Researcher: What surface does the binder cover on the heme response regulator HssR from Alicyclobacillaceae?

The target sequence is MTIKALLVEDEENFRQMLQVYLQANGISVIEAENGSQAKEILAQGNFDVIILDIMMPVMDGFAFLEQYTGTIPILVISAKSQTEDKLRGFQFGIDDYLTKPFDLRELVARIQVLVRRSNGNMEMERPMGTFLLDRDTWKLIVQGKEMILTPKEFEILDILFHRPERVFTRDELLIQVWGNEHDGDERVVDTHVKNIREKFRKAHITFSPIETVWGVGYRFGGSEK

The starting 63-residue minibinder is SDEEEEEIKELIDEIDRLMRKYQMAQMIGDDEKREKYKKLLKKALEKLKEAMERKEREERRSQ

Here is the predicted structure of the unmutated complex.
């Protein structure tokens, strides 16, 4: 069986060399030079995996991730860890990553794991196929609607979204979001959660972003009420 | 064969080493080394493709 990959990479020589190596290893490659071209190609075909090379300071890779609502697993290739850390908050579409310079055999192995895992993860749908976070602009796109969050609101959602099965206590959220400069009042978390919920309601979003777990704290939501 | 598998294994190791060097040259902006490793990589990748095709033909004949 041949794995079908969409390779998004703007450097022609690197892209072509990856394509040859991947094909030799049973991975059929369609090439895209940028996120816009990748979007056009995805509209016309199906793939088992997307390989996305993110370049600094080029924001094209981020623009693609912001708009991506599909379920195809994404392997991100990154030159810098700072961008990588922010992208880990995008649990929706970032399934694995590789830091340059990387071993080509590791690239192939990770692609194979992602394709197997995608088939096994069909029951756990990407809950946020319509949920995209942009860490550079503090923007959220939900169900095709753009929302602007305060930095604290964004960080709360990012923490919950990254670990959607975990319930976070108010103290945990306070420490992680307010960290070294917080005043120790856990109730500030409740206020920010309230504001996030109100922003979703005003935008007519039917998705409830945050679930209250009585006596414990908060978890990423996913149920319509 | 064992000799074909060893050849493929050695080619893969060489390509991995060359690709890391190519990536490093690209990152530091050394165009001269980038072109050097590009040429070496294209050669090694052609050899790997040919070796893999030979192995596939051999496997089909043994069916």
């Amino acid at each position: 069986m041949t794995i079908k990959a969409l390779l998004v990479e703007d450097e022609e020589n690197f892209r072509q060399m990856l394509q040859v190596y991947l094909q030799a290893n049973g991975i059929s490659v369609i090439e895209a030079e940028n996120g816009s071209q990748a979007k056009e190609i995805l509209a016309q075909g199906n793939f088992d995996v997307i390989i996305l090379d993110i370049m600094m300071p080029v924001m094209d890779g981020f623009a693609f991730l912001e708009q991506y609502t599909g379920t195809i697993p994404i392997l991100v290739i990154s030159a810098k860890s700072q961008t990588e850390d922010k992208l880990r908050g995008f649990q929706f579409g970032i399934d694995d990553y590789l830091t340059k310079p990387f071993d080509l055999r590791e690239l192939v192995a990770r692609i194979q794991v992602l394709v197997r895992r995608s088939n096994g993860n069909m029951e756990m749908e990407r809950p946020m196929g319509t949920f995209l976070l942009d860490r550079d602009t503090w923007k959220l796109i939900v169900q095709g609607k753009e929302m602007i969050l305060t930095p604290k609101e964004f960080e709360i959602l990012d923490i919950l979204f990254h670990r959607p099965e975990r319930v976070f206590t108010r103290d945990e959220l306070l420490i992680q979001v307010w960290g070294n400069e917080h005043d120790g009042d856990e109730r500030v978390v409740d206020t920010h959660v309230k504001n996030i919920r109100e922003k979703f309601r005003k935008a007519h979003i039917t998705f409830s972003p945050i679930e209250t777990v009585w006596g414990v704290g908060y978890r990423f939501g996913g149920s319509e009420k | 064969s064992d000799e074909e598998e060893e050849e493929i294994k050695e080619l893969i190791d060489e390509i991995d080493r060359l690709m890391r060097k190519y990536q490093m040259a690209q990152m530091i902006g050394d165009d001269e080394k980038r072109e050097k490793y590009k040429k070496l990589l294209k050669k090694a990748l052609e050899k790997l493709k040919e070796a893999m095709e030979r192995k596939e033909r051999e496997e089909r004949r043994s069916q």

Modeller: Its two helices cover a largely nonpolar patch formed by the target's F14, M17, V20, Y21, A24 and L104, along with loop residues P101 and F102. Charged E11, K100, D103 and R105 border the patch. All structures and outcomes here come from computation, with none measured in an experiment.

Researcher: If the binder carries K38R and S62A, does its binding get stronger?

Modeller: Yes, it is predicted to get stronger, and this variant becomes the incumbent, the design that further substitutions build on. Both sites lie in the second helix. Arginine rests against target N13 as lysine does, and neither residue at 62 holds a steady contact. Elsewhere, binder Q26 gains a hydrogen bond to target K100, while binder D16 loses one to the target's L104 backbone. Neither substitution can be credited alone.

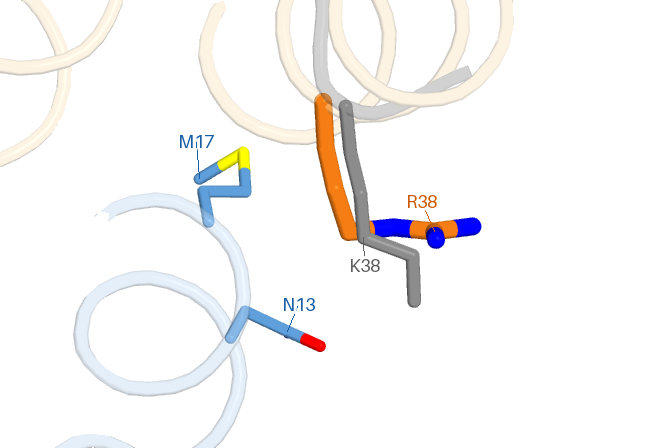
K38R beside target N13 and M17, with the old side chain gray, the new one orange and target residues blue. The close-ups each come from a single predicted structure, whose polar contacts are dashed; only those that persist from model to model count as bonds in the text.

Researcher: Will Q26K with L45W let the binder engage more strongly?

Modeller: No, far less strongly in the prediction, which finds no reliable placement. In the incumbent, Q26 hydrogen-bonds to target E11 and K100, and L45 nestles against target M17, V20 and Y21. Lysine might repel K100, or tryptophan might crowd the patch.

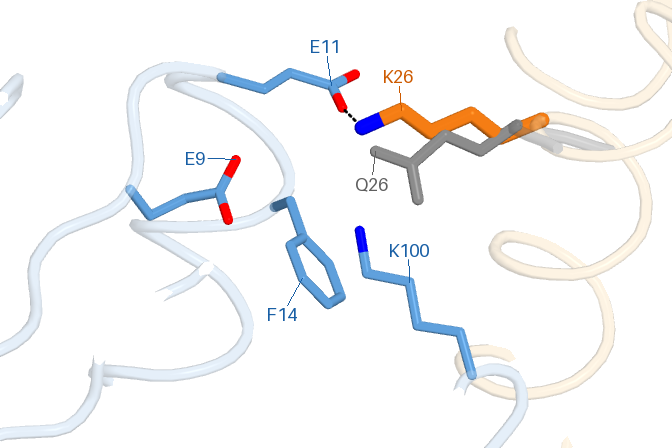
Q26K with target E9, E11, F14 and K100.

Researcher: After D16P and Y22F, does the binder attach better?

Modeller: No, it is modelled to attach about as before, so neither is kept. Proline trades a salt bridge to target R105 for wider packing across Y21, L104 and R105. Phenylalanine, lacking tyrosine's hydroxyl, loses the hydrogen bond to target E11 and keeps M17 but not F14. Binder Q26 and R34 also lose polar contacts. Gains and losses may cancel.

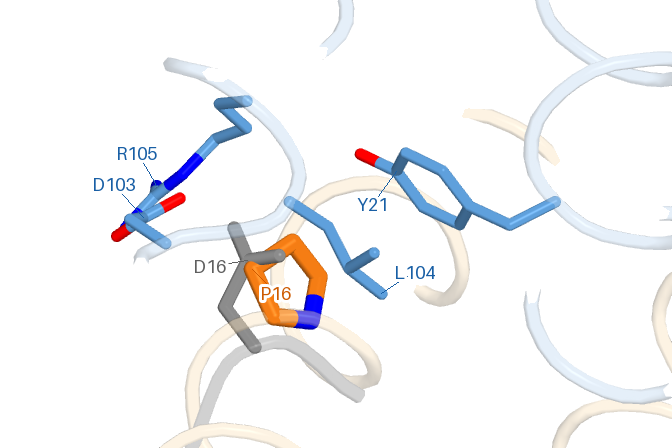
D16P with target Y21, D103, L104 and R105.

Researcher: Would L45A make binding stronger?

Modeller: No, predicted binding weakens instead. Leucine reaches from the second helix to target M17, V20 and Y21, whereas alanine meets only V20. Binder I12 and L48 pick up some packing, apparently too little to replace the longer side chain.

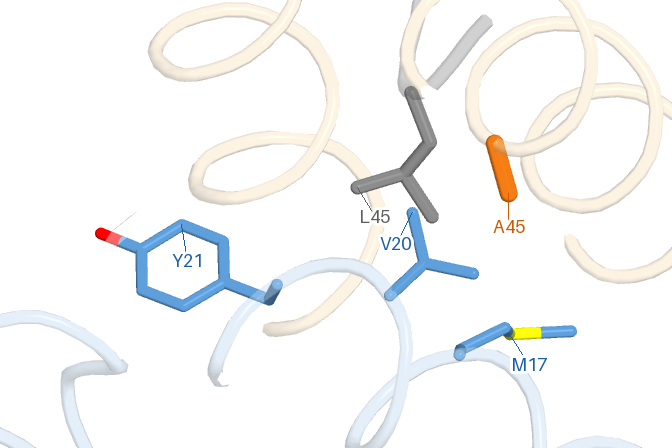
L45A with target M17, V20 and Y21.

Researcher: Will Q23T let the binder engage more strongly?

Modeller: No, computed engagement is far weaker, with no dependable bound arrangement. Binder Q23, in the first helix, lies against target F14, P101 and F102 and hydrogen-bonds to the F102 backbone. Threonine is polar too, but probably too short to make that bond.

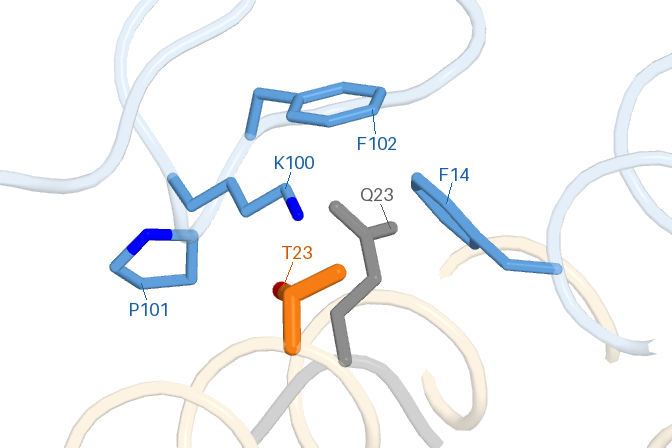
Q23T with target F14, K100, P101 and F102.

Researcher: Does it attach better after Q23I?

Modeller: No, it is predicted to attach less well. Isoleucine keeps glutamine's packing partners and adds target K100, but cannot hydrogen-bond to the F102 backbone. Binder Q26 also loses its bond to K100, and binder R34 its salt bridge to target E11. Packing seems to replace only part of what glutamine supplies.

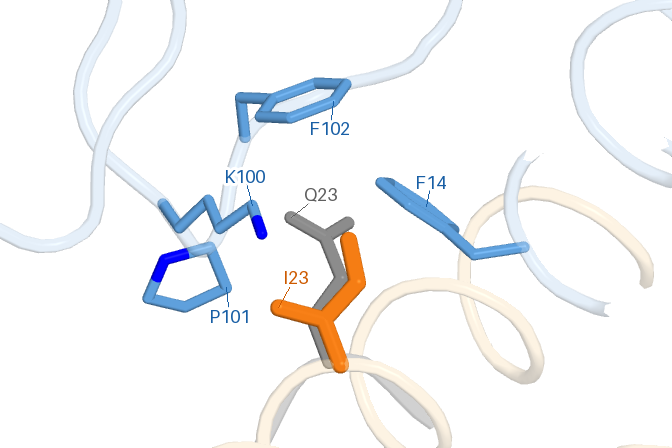
Q23I with target F14, K100, P101 and F102.

Researcher: If the binder carries D13E, does binding get stronger?

Modeller: No, modelled binding stays about the same, and the incumbent stands. Aspartate forms a salt bridge with target R105, while the longer glutamate only grazes it. That suggests the bridge contributes little, as is common for charge pairs exposed to water.

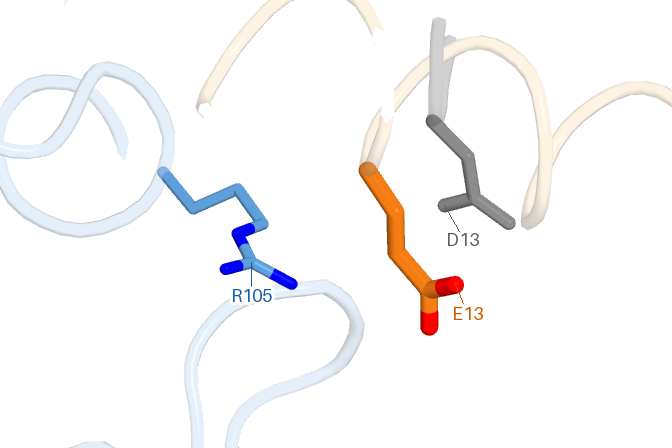
D13E with target R105.

Researcher: Will D16H give stronger engagement?

Modeller: No, weaker engagement is expected. Aspartate forms a salt bridge with target R105 but sits near the like-charged D103. Histidine removes that repulsion and still lies against R105, with a hydrogen bond replacing the bridge. Its bulky polar ring may fit too poorly to repay the lost attraction.

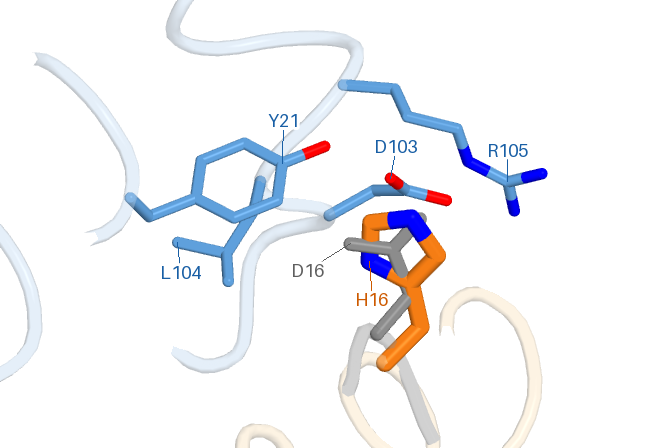
D16H with target Y21, D103, L104 and R105.

Researcher: After Q26G together with L45A, does the binder attach better?

Modeller: No, about as before in the prediction, so the pair is not adopted. Glycine gives up the hydrogen bonds to target E11 and K100, and alanine holds target M17 and V20 but loses Y21. Since L45A alone does worse, Q26G appears to offset it, though the contacts do not clearly show how.

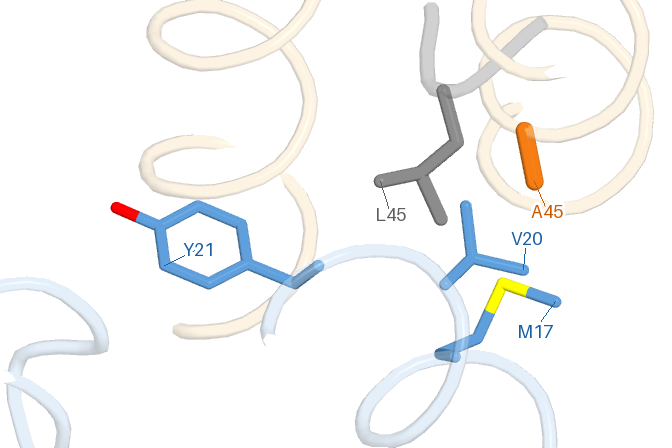
L45A with target M17, V20 and Y21.

Researcher: Would binding get stronger with L45V?

Modeller: No, it is computed to weaken. Valine keeps target M17 and V20 but falls short of Y21, as alanine does. Leucine's reach probably matters, and valine's branching near the backbone is also less suited to a helix.

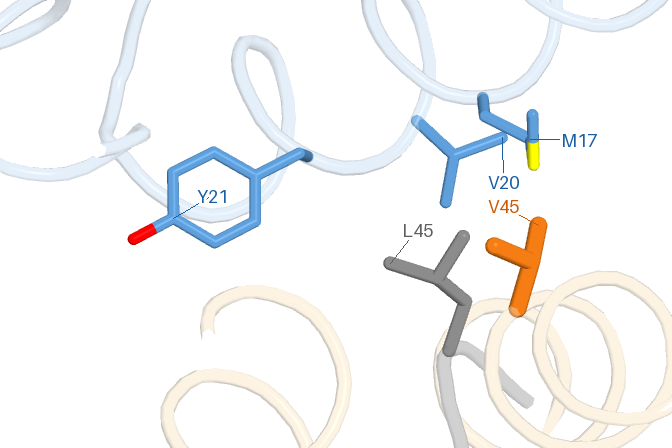
L45V with target M17, V20 and Y21.

Researcher: Will Q23D let the binder engage more strongly?

Modeller: No, far less strongly by prediction, and its position on the target becomes uncertain. Aspartate is shorter than glutamine and has no amide to donate a hydrogen bond to the target's F102 backbone. It would also bring a charge against nonpolar F14 and P101, which is likely costly.

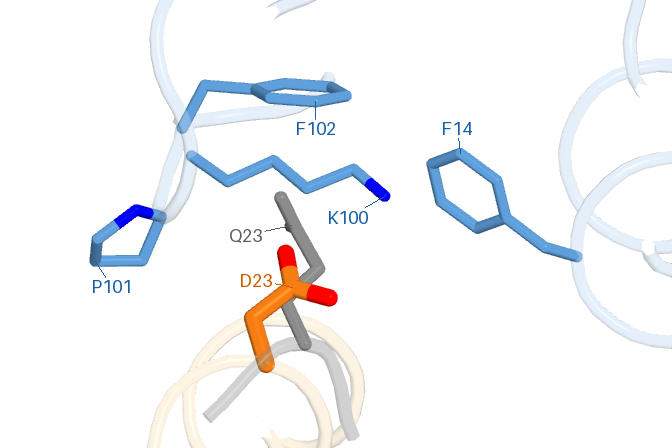
Q23D with target F14, K100, P101 and F102.

Researcher: Does the binder attach better after R20T?

Modeller: No, it is expected to attach less well. In the incumbent, arginine stretches from the first helix to hydrogen-bond with the target's P101 backbone. Threonine merely brushes P101 and F102, and binder Q26 loses its bond to target K100. Reaching this loop seems to take a long side chain.

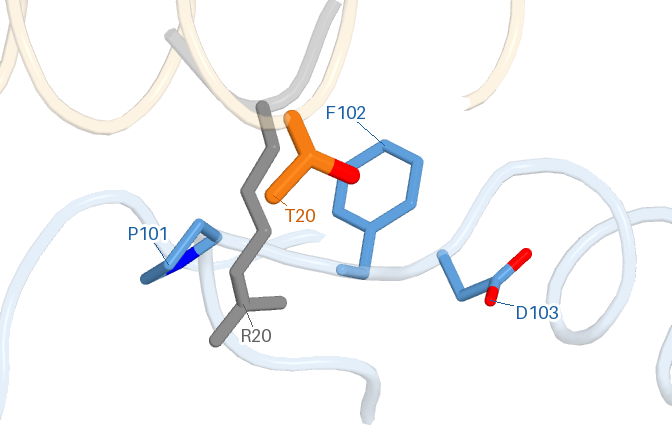
R20T with target P101, F102 and D103.

Researcher: If the binder carries D16V, does binding get stronger?

Modeller: Yes, predicted binding gets much stronger, and this variant becomes the incumbent. Valine keeps the packing against target R105 while shedding both the salt bridge and the repulsion from D103. Binder R38 also gains contact with target M17. Histidine removes the negative charge too and fares worse, so the benefit probably depends on a compact nonpolar side chain as well.

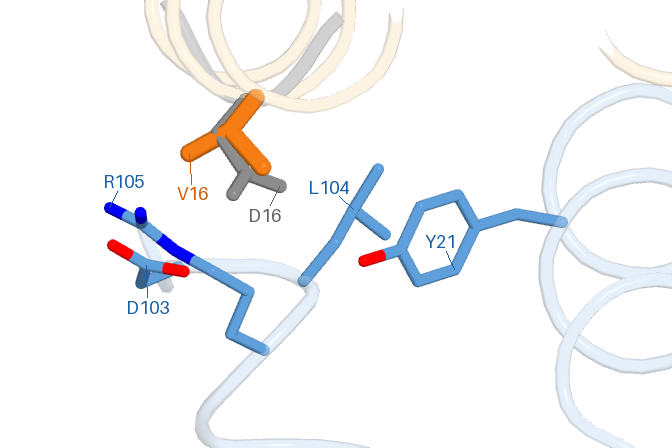
D16V with target Y21, D103, L104 and R105.

Researcher: Will M19Y let this incumbent engage more strongly?

Modeller: No, modelled engagement drops sharply, and no convincing complex emerges. Binder M19, in the first helix, fits among target F14, M17 and L104. Flexible methionine can adapt to that nonpolar space, while tyrosine's rigid ring and hydroxyl presumably cannot.

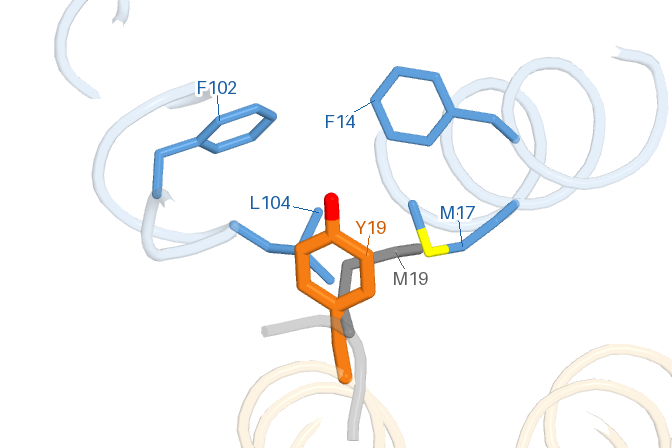
M19Y with target F14, M17, F102 and L104.

Researcher: After Q23R, does it attach better?

Modeller: No, it is predicted to attach far less well, without a trustworthy placement. Arginine can donate hydrogen bonds, but is probably too long and charged for glutamine's niche against target F14, P101 and F102. With threonine, isoleucine and aspartate also doing worse, the site appears to favor a neutral amide of glutamine's length.

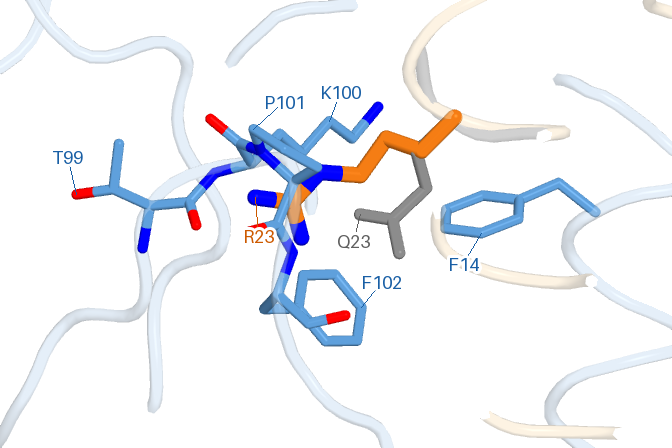
Q23R laid onto the earlier design's pose, with target F14, T99, K100, P101 and F102.

Researcher: Would Y22K with L45V strengthen binding?

Modeller: No, computed binding weakens greatly, leaving the bound arrangement unresolved. Binder Y22 hydrogen-bonds to target E11 and covers F14 and M17, while binder L45 spans target M17, V20 and Y21. Lysine could pair with E11 but lacks the ring's broad face. L45V is already unfavorable on the earlier incumbent, so the loss cannot be assigned to Y22K alone.

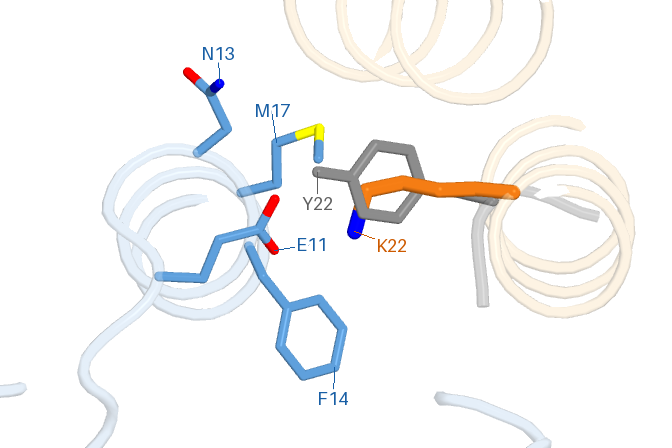
Y22K laid onto the earlier design's pose, with target E11, N13, F14 and M17.

Researcher: Will I12K let the binder engage more strongly?

Modeller: Yes, more strongly in the prediction, making this the new incumbent. Isoleucine leans on target R105. Lysine instead lies along target Y21 and A24, hydrogen-bonding to the A24 backbone and to N25. Its carbon chain supplies packing and its amine suits the polar rim, while binder V16 gains Y21 and binder M52 gains A24. Together these seem to outweigh the contacts lost from binder D13, Q26 and R38 to target R105, E11 and M17, respectively.

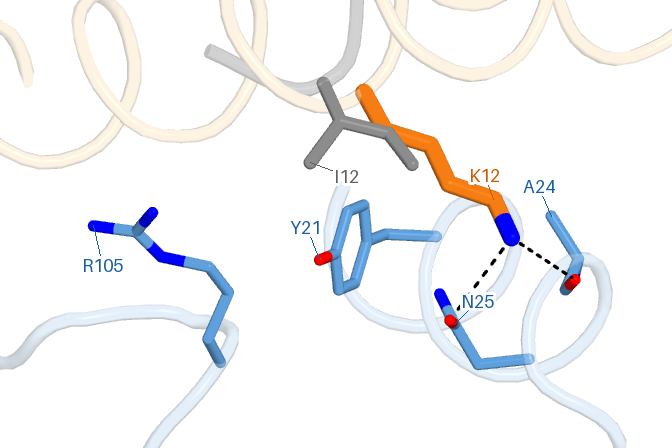
I12K with target Y21, A24, N25 and R105.

Researcher: Which design is best overall?

Modeller: The one carrying I12K, D16V, K38R and S62A. It is predicted to bind far better than the starting design, and its interface is modelled with confidence.

Its sequence is SDEEEEEIKELKDEIVRLMRKYQMAQMIGDDEKREKYRKLLKKALEKLKEAMERKEREERRAQ

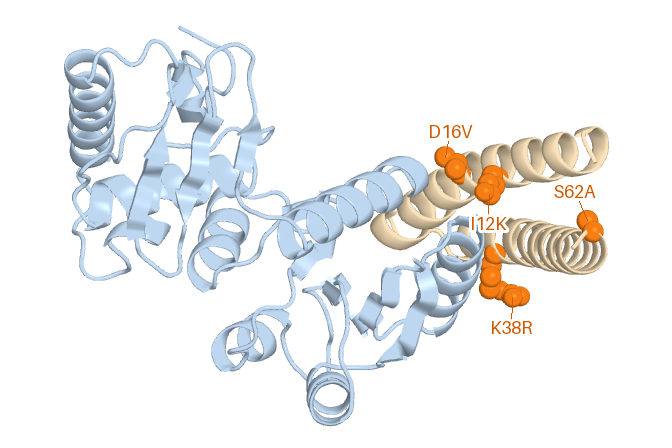
The whole final complex, with the target pale blue, the binder pale orange and side chains that differ from the start as orange spheres.

Researcher: What does this target want from a binder?

Modeller: The predictions favor a closely fitted nonpolar center, with flexible M19 among target F14, M17 and L104, and L45 reaching across target M17, V20 and Y21. Binder Y22 adds a ring and a hydrogen bond beside them, though no variant isolates its value. At the target's loop, they favor binder Q23 bonding to the F102 backbone and a long R20 reaching P101. At the edge, they favor compact, nonpolar valine at binder position 16 and lysine at 12, reaching target A24 and N25.

They argue against replacing the binder's Q23, putting a bulky ring at 19 or histidine at 16, and shortening 20 or 45 on its own. Salt bridges to target R105 appear dispensable, especially one that places an acidic side chain beside target D103.